Student: The target is a MarR family transcriptional regulator from Rhodospirillales.

Target sequence: MFGVEDEATEAAVRAYVKLMRASHAVLARTQARLAAAGLTHVQLGVLEALLHLGPLTQRDLTRKLLTSPGNLTDVIDKLARRGLVERVQCPEDRRSVRVVLTADGRRFIEELFPRHAGDIAAAMGGLDGKDLAALDALLRRLGLAAAGD

Starting binder: SLEDKSVEELRRMAGIYREMFRELREEAERIGDEELVRFFRDMERAYEAVMRYAPDNEDVRRDLIQLISYAGALVLYEEDEELRRIYERYKARV

In silico complex, binder last:
Amino acid sequence: MFGVEDEATEAAVRAYVKLMRASHAVLARTQARLAAAGLTHVQLGVLEALLHLGPLTQRDLTRKLLTSPGNLTDVIDKLARRGLVERVQCPEDRRSVRVVLTADGRRFIEELFPRHAGDIAAAMGGLDGKDLAALDALLRRLGLAAAGD
Amino acid sequence: SLEDKSVEELRRMAGIYREMFRELREEAERIGDEELVRFFRDMERAYEAVMRYAPDNEDVRRDLIQLISYAGALVLYEEDEELRRIYERYKARV
């Protein structure tokens, strides 16, 4: 089937390919608004994480966004140059630096995110609520297993 | 301007990739793989939208190219030689 010899491996590869195709289809259908806002997917991810989770260290963001530390430093620098985020020293640990939304950054993402969420909902519209719940559960299980927790 | 040249380059690459996904869709139709037809059609439509948008942010342009290039590379998981040959022919043009 995919040049693999055992049934379990073949099933895993088949599921992986469908996961990747579905992911790309959803991303492709939701990209236009982000592009018009001048955002990459990783840049959006940083802003979204800070909006929902509050201030985070770069290490926290790296783990949340599944990106390299070097790439994330560049992303944060670019967002900071746009005035959307800033780095602040942690009061409890002066070696620890947190990334926070600025007032402009909060307004920016608060305006953008509901519209982006609408685009996601439309892209996911081929699944009803029952199917979405089942998918959510499966992806949660997969994500926990992949992270080694 | 340099911004104009960068936008024109994105439009050129998006056009090449859109054509690739059109040919991939047509081949998937010949094979009779409805899931693959749907996937390639979605990618074809996505690059049509990118051509219309033509963002002037260099990082956004790079992000879009990377995204679509990965979608094309997923063809390599298919054992159909014509799909792979189509992908490789268009990849050489970008």

All structures and changes in binding here are computed predictions, unconfirmed by measurement.

The first candidate carries Y53L and D63E. Binder Y53 rests against target A32, A35 and A36, while D63 touches target T40 and hydrogen-bonds to H41. Is it true that these substitutions would impair recognition?

Tutor: True, predicted recognition is severely impaired, and no reliable pose emerges. Leucine may cover the alanine patch less well than tyrosine, though either substitution could be responsible.

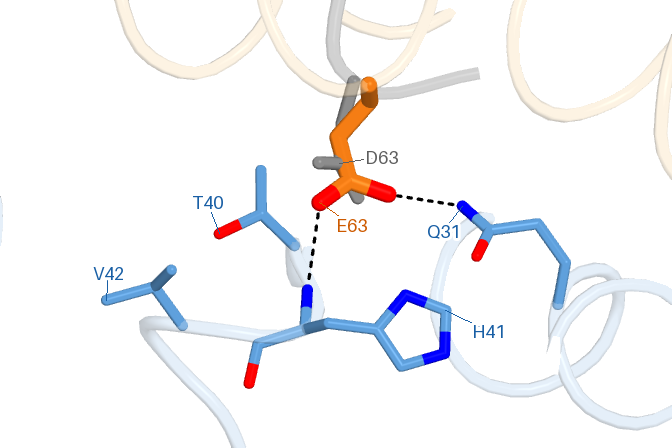
D63E near target T40 and H41, with the old side chain gray, the new one orange and target residues blue. Dashes in these pictures mark polar contacts in a single prediction; the description keeps to bonds found in a majority of the models.

Student: Binder D42 grazes target A25, and A71 lies against target H24. How do D42F and A71G alter the interaction?

Tutor: The modelled interaction is greatly diminished, with no dependable placement. Phenylalanine might crowd the interface, or glycine might loosen the binder's third helix.

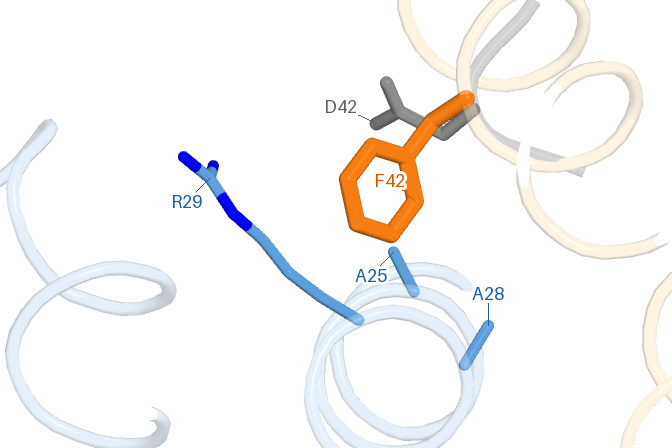
D42F beside target A25, A28 and R29.

Student: Were the binder to carry Y53E alone, replacing the ring over target A32, A35 and A36, how would it fare?

Tutor: Likely far worse than the working design. Its predicted position is uncertain, plausibly because a charged carboxylate suits those nonpolar methyl groups poorly.

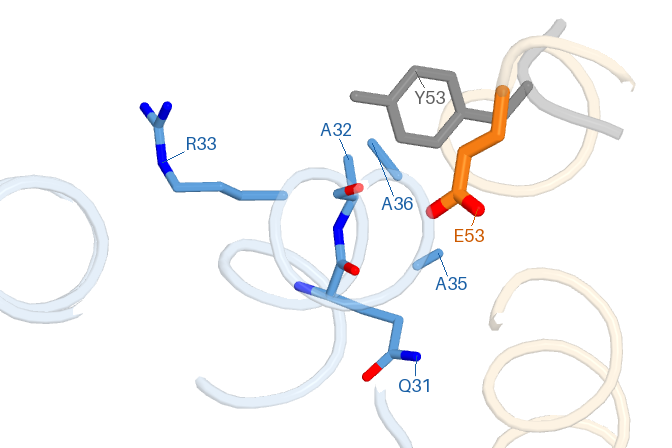
Y53E overlaid on the earlier pose, near target A32, A35 and A36.

Student: Binder L67 touches target L27 and H41, with a backbone hydrogen bond to H24. Binder L74 touches target M20 and R21. L67Y with L74W would impair recognition: true?

Tutor: True, recognition is predicted to fall sharply, leaving no clear pose. One or both aromatic rings may be too bulky to fit.

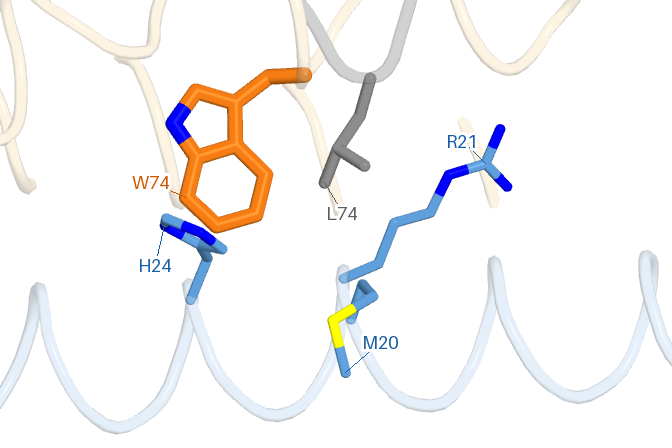
L74W overlaid on the earlier pose, near target M20, R21 and H24.

Student: Binder L36 brushes target R21, while Y70 hydrogen-bonds to target Y16 and touches M20. What do L36R and Y70E do to the interaction?

Tutor: They greatly diminish it in the prediction, and no arrangement is convincing. Arginine could repel target R21, and glutamate is probably a poor partner for methionine.

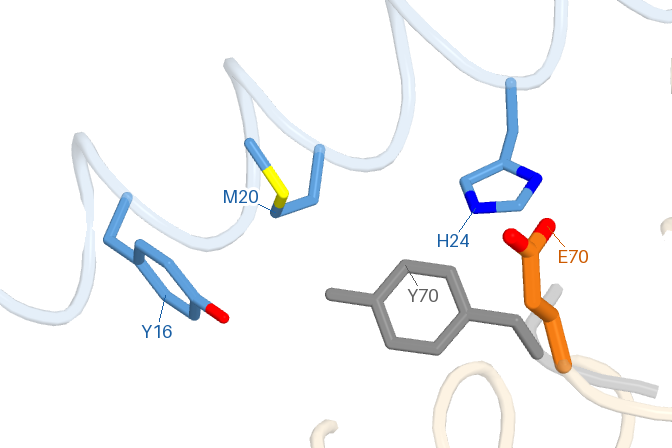
Y70E overlaid on the earlier pose, near target Y16, M20 and H24.

Student: How would the binder fare with L67F and Y70F, changing the leucine by target H24, L27 and H41 and the tyrosine by target Y16 and M20?

Tutor: Likely much worse than the working design, with no trustworthy pose. F70 lacks tyrosine's hydrogen-bonding hydroxyl and F67 adds bulk, but this candidate cannot separate their effects.

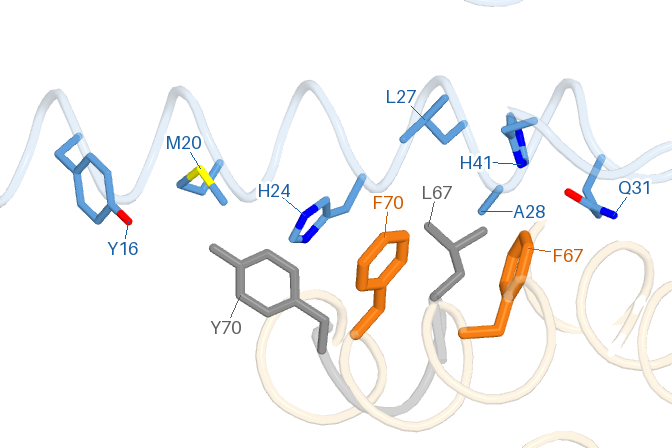
L67F and Y70F near target Y16, M20, H24 and L27.

Student: Binder L64 leans on target Q31, and E78 forms a salt bridge with target R21. Would L64H with E78D impair recognition?

Tutor: No, predicted recognition improves greatly, and this becomes the working design. H64 hydrogen-bonds to target Q31, while D78 keeps the salt bridge. Binder L36, V50 and D63 gain packing against target R21, Q31 and H41 respectively, though L67 loses its backbone hydrogen bond. Histidine may suit glutamine's polar amide better than leucine does, but neither substitution can take sole credit.

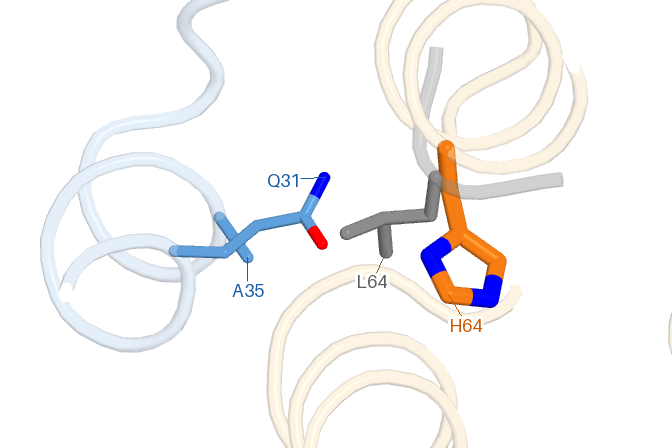
L64H beside target Q31 and A35.

Student: Binder A46 sits against target A28. How does A46I alter the interaction?

Tutor: The computed interaction is severely diminished, without a settled pose. Facing alanines let helices approach closely, so a branched isoleucine probably wedges them apart.

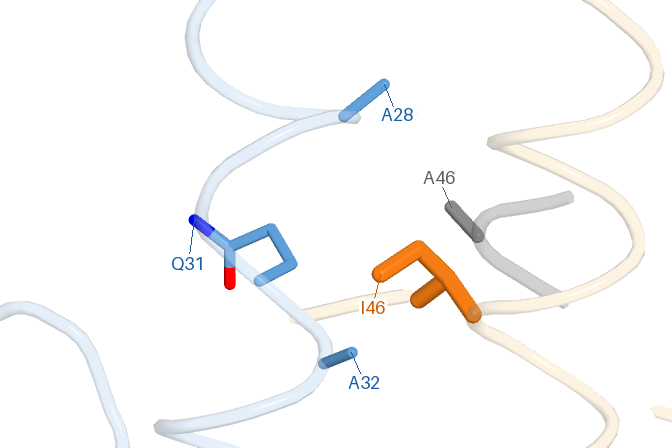
A46I near target A28, Q31 and A32.

Student: Binder Y77 covers target F2, V13, Y16 and V17. How would a Y77E candidate fare?

Tutor: Likely far worse than the working design. E77 only skims target V17, and binder E79 leaves target M1, although A46 gains contact with target Q31. Glutamate seems unable to replace a broad ring on this hydrophobic patch.

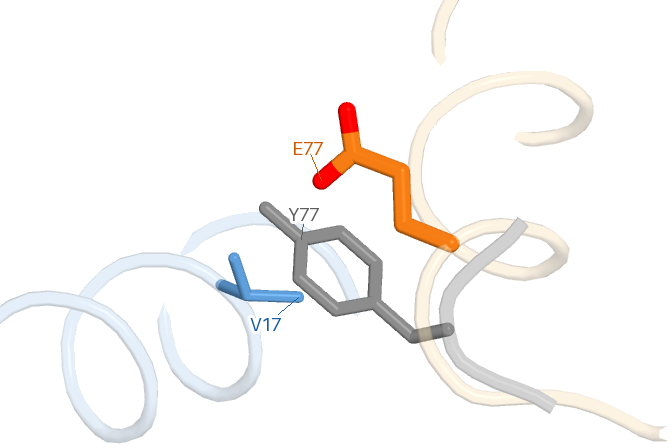
Y77E near target V17, with the old binder overlaid on the new pose.

Student: Binder G72, in the third helix, has no consistent target contact. G72A would impair recognition: true?

Tutor: Not true; predicted recognition improves, and G72A joins the working design. A72 makes no lasting contact either, so contacts don't explain the gain. Alanine favors helices more than glycine does and may steady this one.

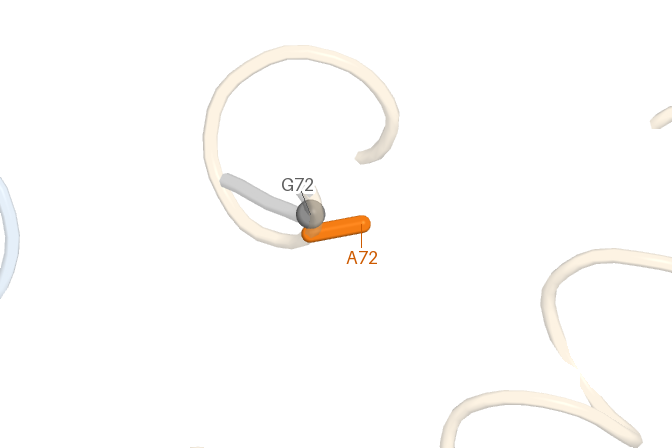
G72A, with no target residue close enough to draw.

Student: How do Y77K and D78A alter the interaction, given Y77's packing against target F2, V13, Y16 and V17, and D78's bridge to target R21?

Tutor: It is predicted to be greatly diminished. Neither new residue holds a target contact. Binder E35 switches its salt bridge from target K18 to R21, binder L36 and F39 leave that arginine, and F39 and D42 meet target A28. Losing the ring and the acid probably unfastens this end of the helix.

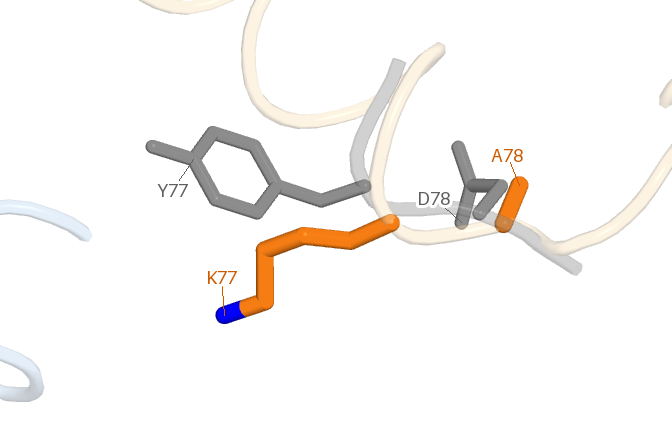
Y77K and D78A, with the old binder overlaid on the new pose and no target residue close enough to draw.

Student: Binder D59 touches and forms a salt bridge with target K78, while binder D78 pairs with target R21. How would D59S with D78N fare?

Tutor: Likely much worse than the working design, with its placement unresolved. Both substitutions remove a negative charge facing a positive one, so either bridge, or both, may matter.

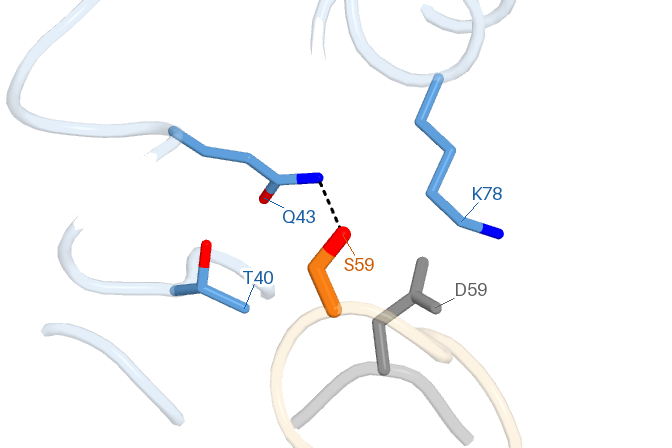
D59S near target T40, Q43 and K78.

Student: Binder L74 touches target M20 and R21, with a backbone hydrogen bond to the latter. Is it true that L74M would impair recognition?

Tutor: Not true; predicted recognition stays about steady, and the working design keeps leucine. M74 preserves those contacts. Binder H64 and L67 gain packing with target Q31 and A28 respectively, while A71 leaves target H24. Flexible, nonpolar methionine apparently fills much the same space.

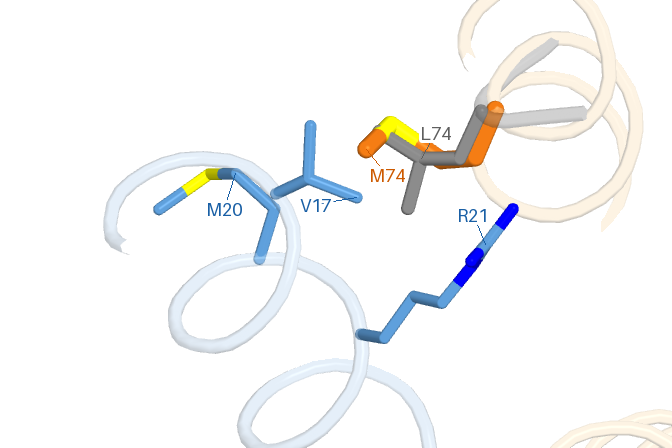
L74M beside target V17, M20 and R21.

Student: Binder L67 now rests on target H24 and L27. What does L67F alone do to the interaction?

Tutor: It leaves the modelled interaction essentially unaltered, so L67 stays. F67 keeps both partners and reaches target A28. Binder A49 gains target Q31, while F39 and M43 lose target A25 and A28 respectively. This tolerance casts suspicion on Y70F in the earlier pair, although the surrounding design has changed.

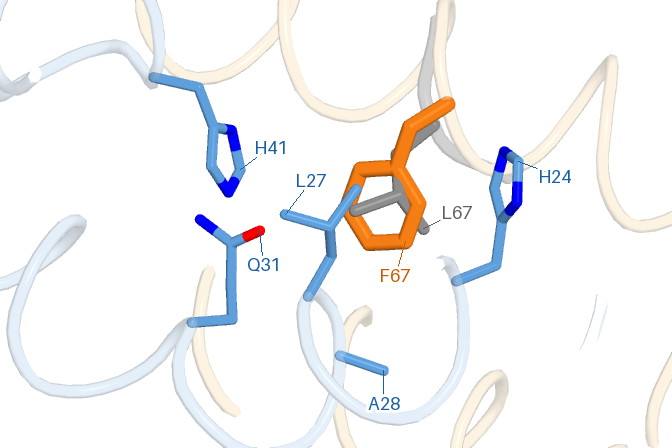
L67F near target H24, L27 and A28.

Student: Binder R62 lies near target K78, another positive charge. Were the binder to carry R62D, how would it fare?

Tutor: Likely far worse than the working design, with no credible pose. The contacts don't explain this, since aspartate should attract lysine. Perhaps another acid beside binder D59 and D63 destabilizes their helix.

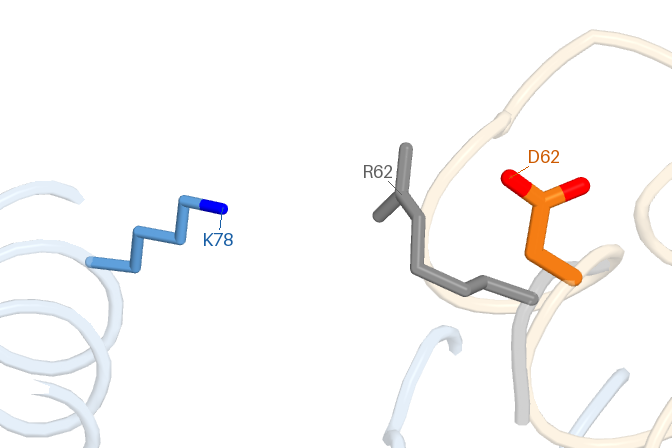
R62D beside target K78.

Student: Binder F39 touches target R21, H24 and A25. Binder D63 touches target T40 and H41, hydrogen-bonding to that histidine's backbone and side chain. Would F39Y with D63E impair recognition?

Tutor: No, predicted recognition holds roughly steady, and neither is adopted. E63 preserves aspartate's contacts, hinting that Y53L drives the first candidate's decline. Y39 loses target A25 but adds a hydrogen bond to H24. Binder D59 hydrogen-bonds to target Q43 while nearing the like-charged target D74, L67 reaches target A28, and Y70 loses target Y16, M20 and H24. Gains and losses may cancel.

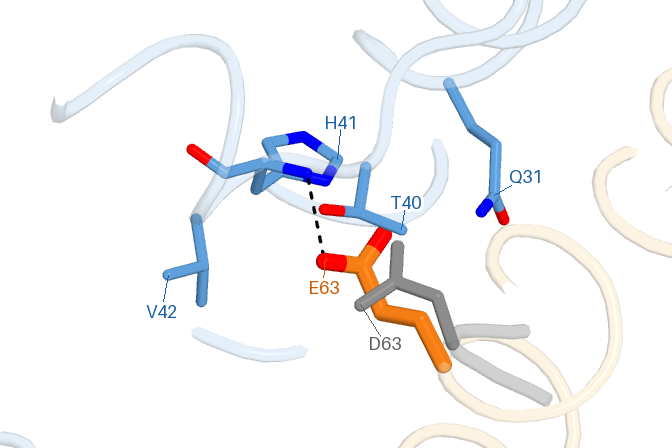
D63E near target T40, H41 and V42.

Student: Which design comes out best overall?

Tutor: The one carrying L64H, G72A and E78D, which is predicted to bind far better than the start.

Final binder: SLEDKSVEELRRMAGIYREMFRELREEAERIGDEELVRFFRDMERAYEAVMRYAPDNEDVRRDHIQLISYAAALVLYDEDEELRRIYERYKARV

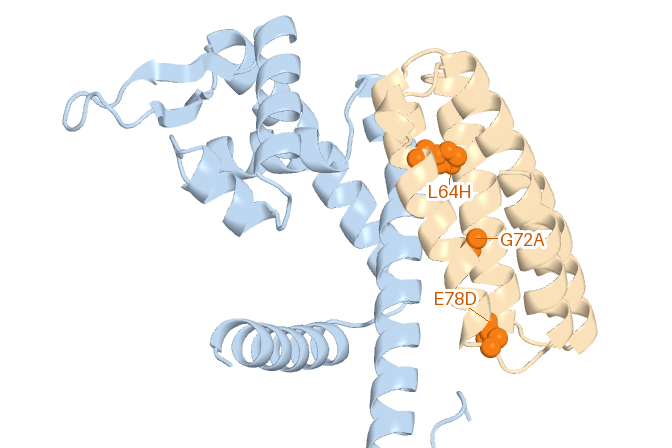
The final complex, with the target pale blue, the binder pale orange and side chains differing from the start as orange spheres.

Student: What does this target want from a binder?

Tutor: The predictions favor aromatic rings over its nonpolar patches: binder Y53 on target A32, A35 and A36, and binder Y77 on target F2, V13, Y16 and V17. They favor a small residue at binder position 46, and alanine over glycine at 72.

For polar contacts, they favor acids at binder positions 59 and 78, facing target K78 and R21, and hydrogen-bonding partners at 63 and 64 for target H41 and Q31, though that evidence comes from paired substitutions. Binder position 67 accepts leucine or phenylalanine, and 74 leucine or methionine. Keeping binder Y70 looks prudent, although one candidate loses its contacts without an overall cost.

The predictions argue against charges at binder positions 53 and 77, extra bulk at 46, tyrosine at 67 together with tryptophan at 74, and reversing the charge of R62 merely because a target lysine is nearby.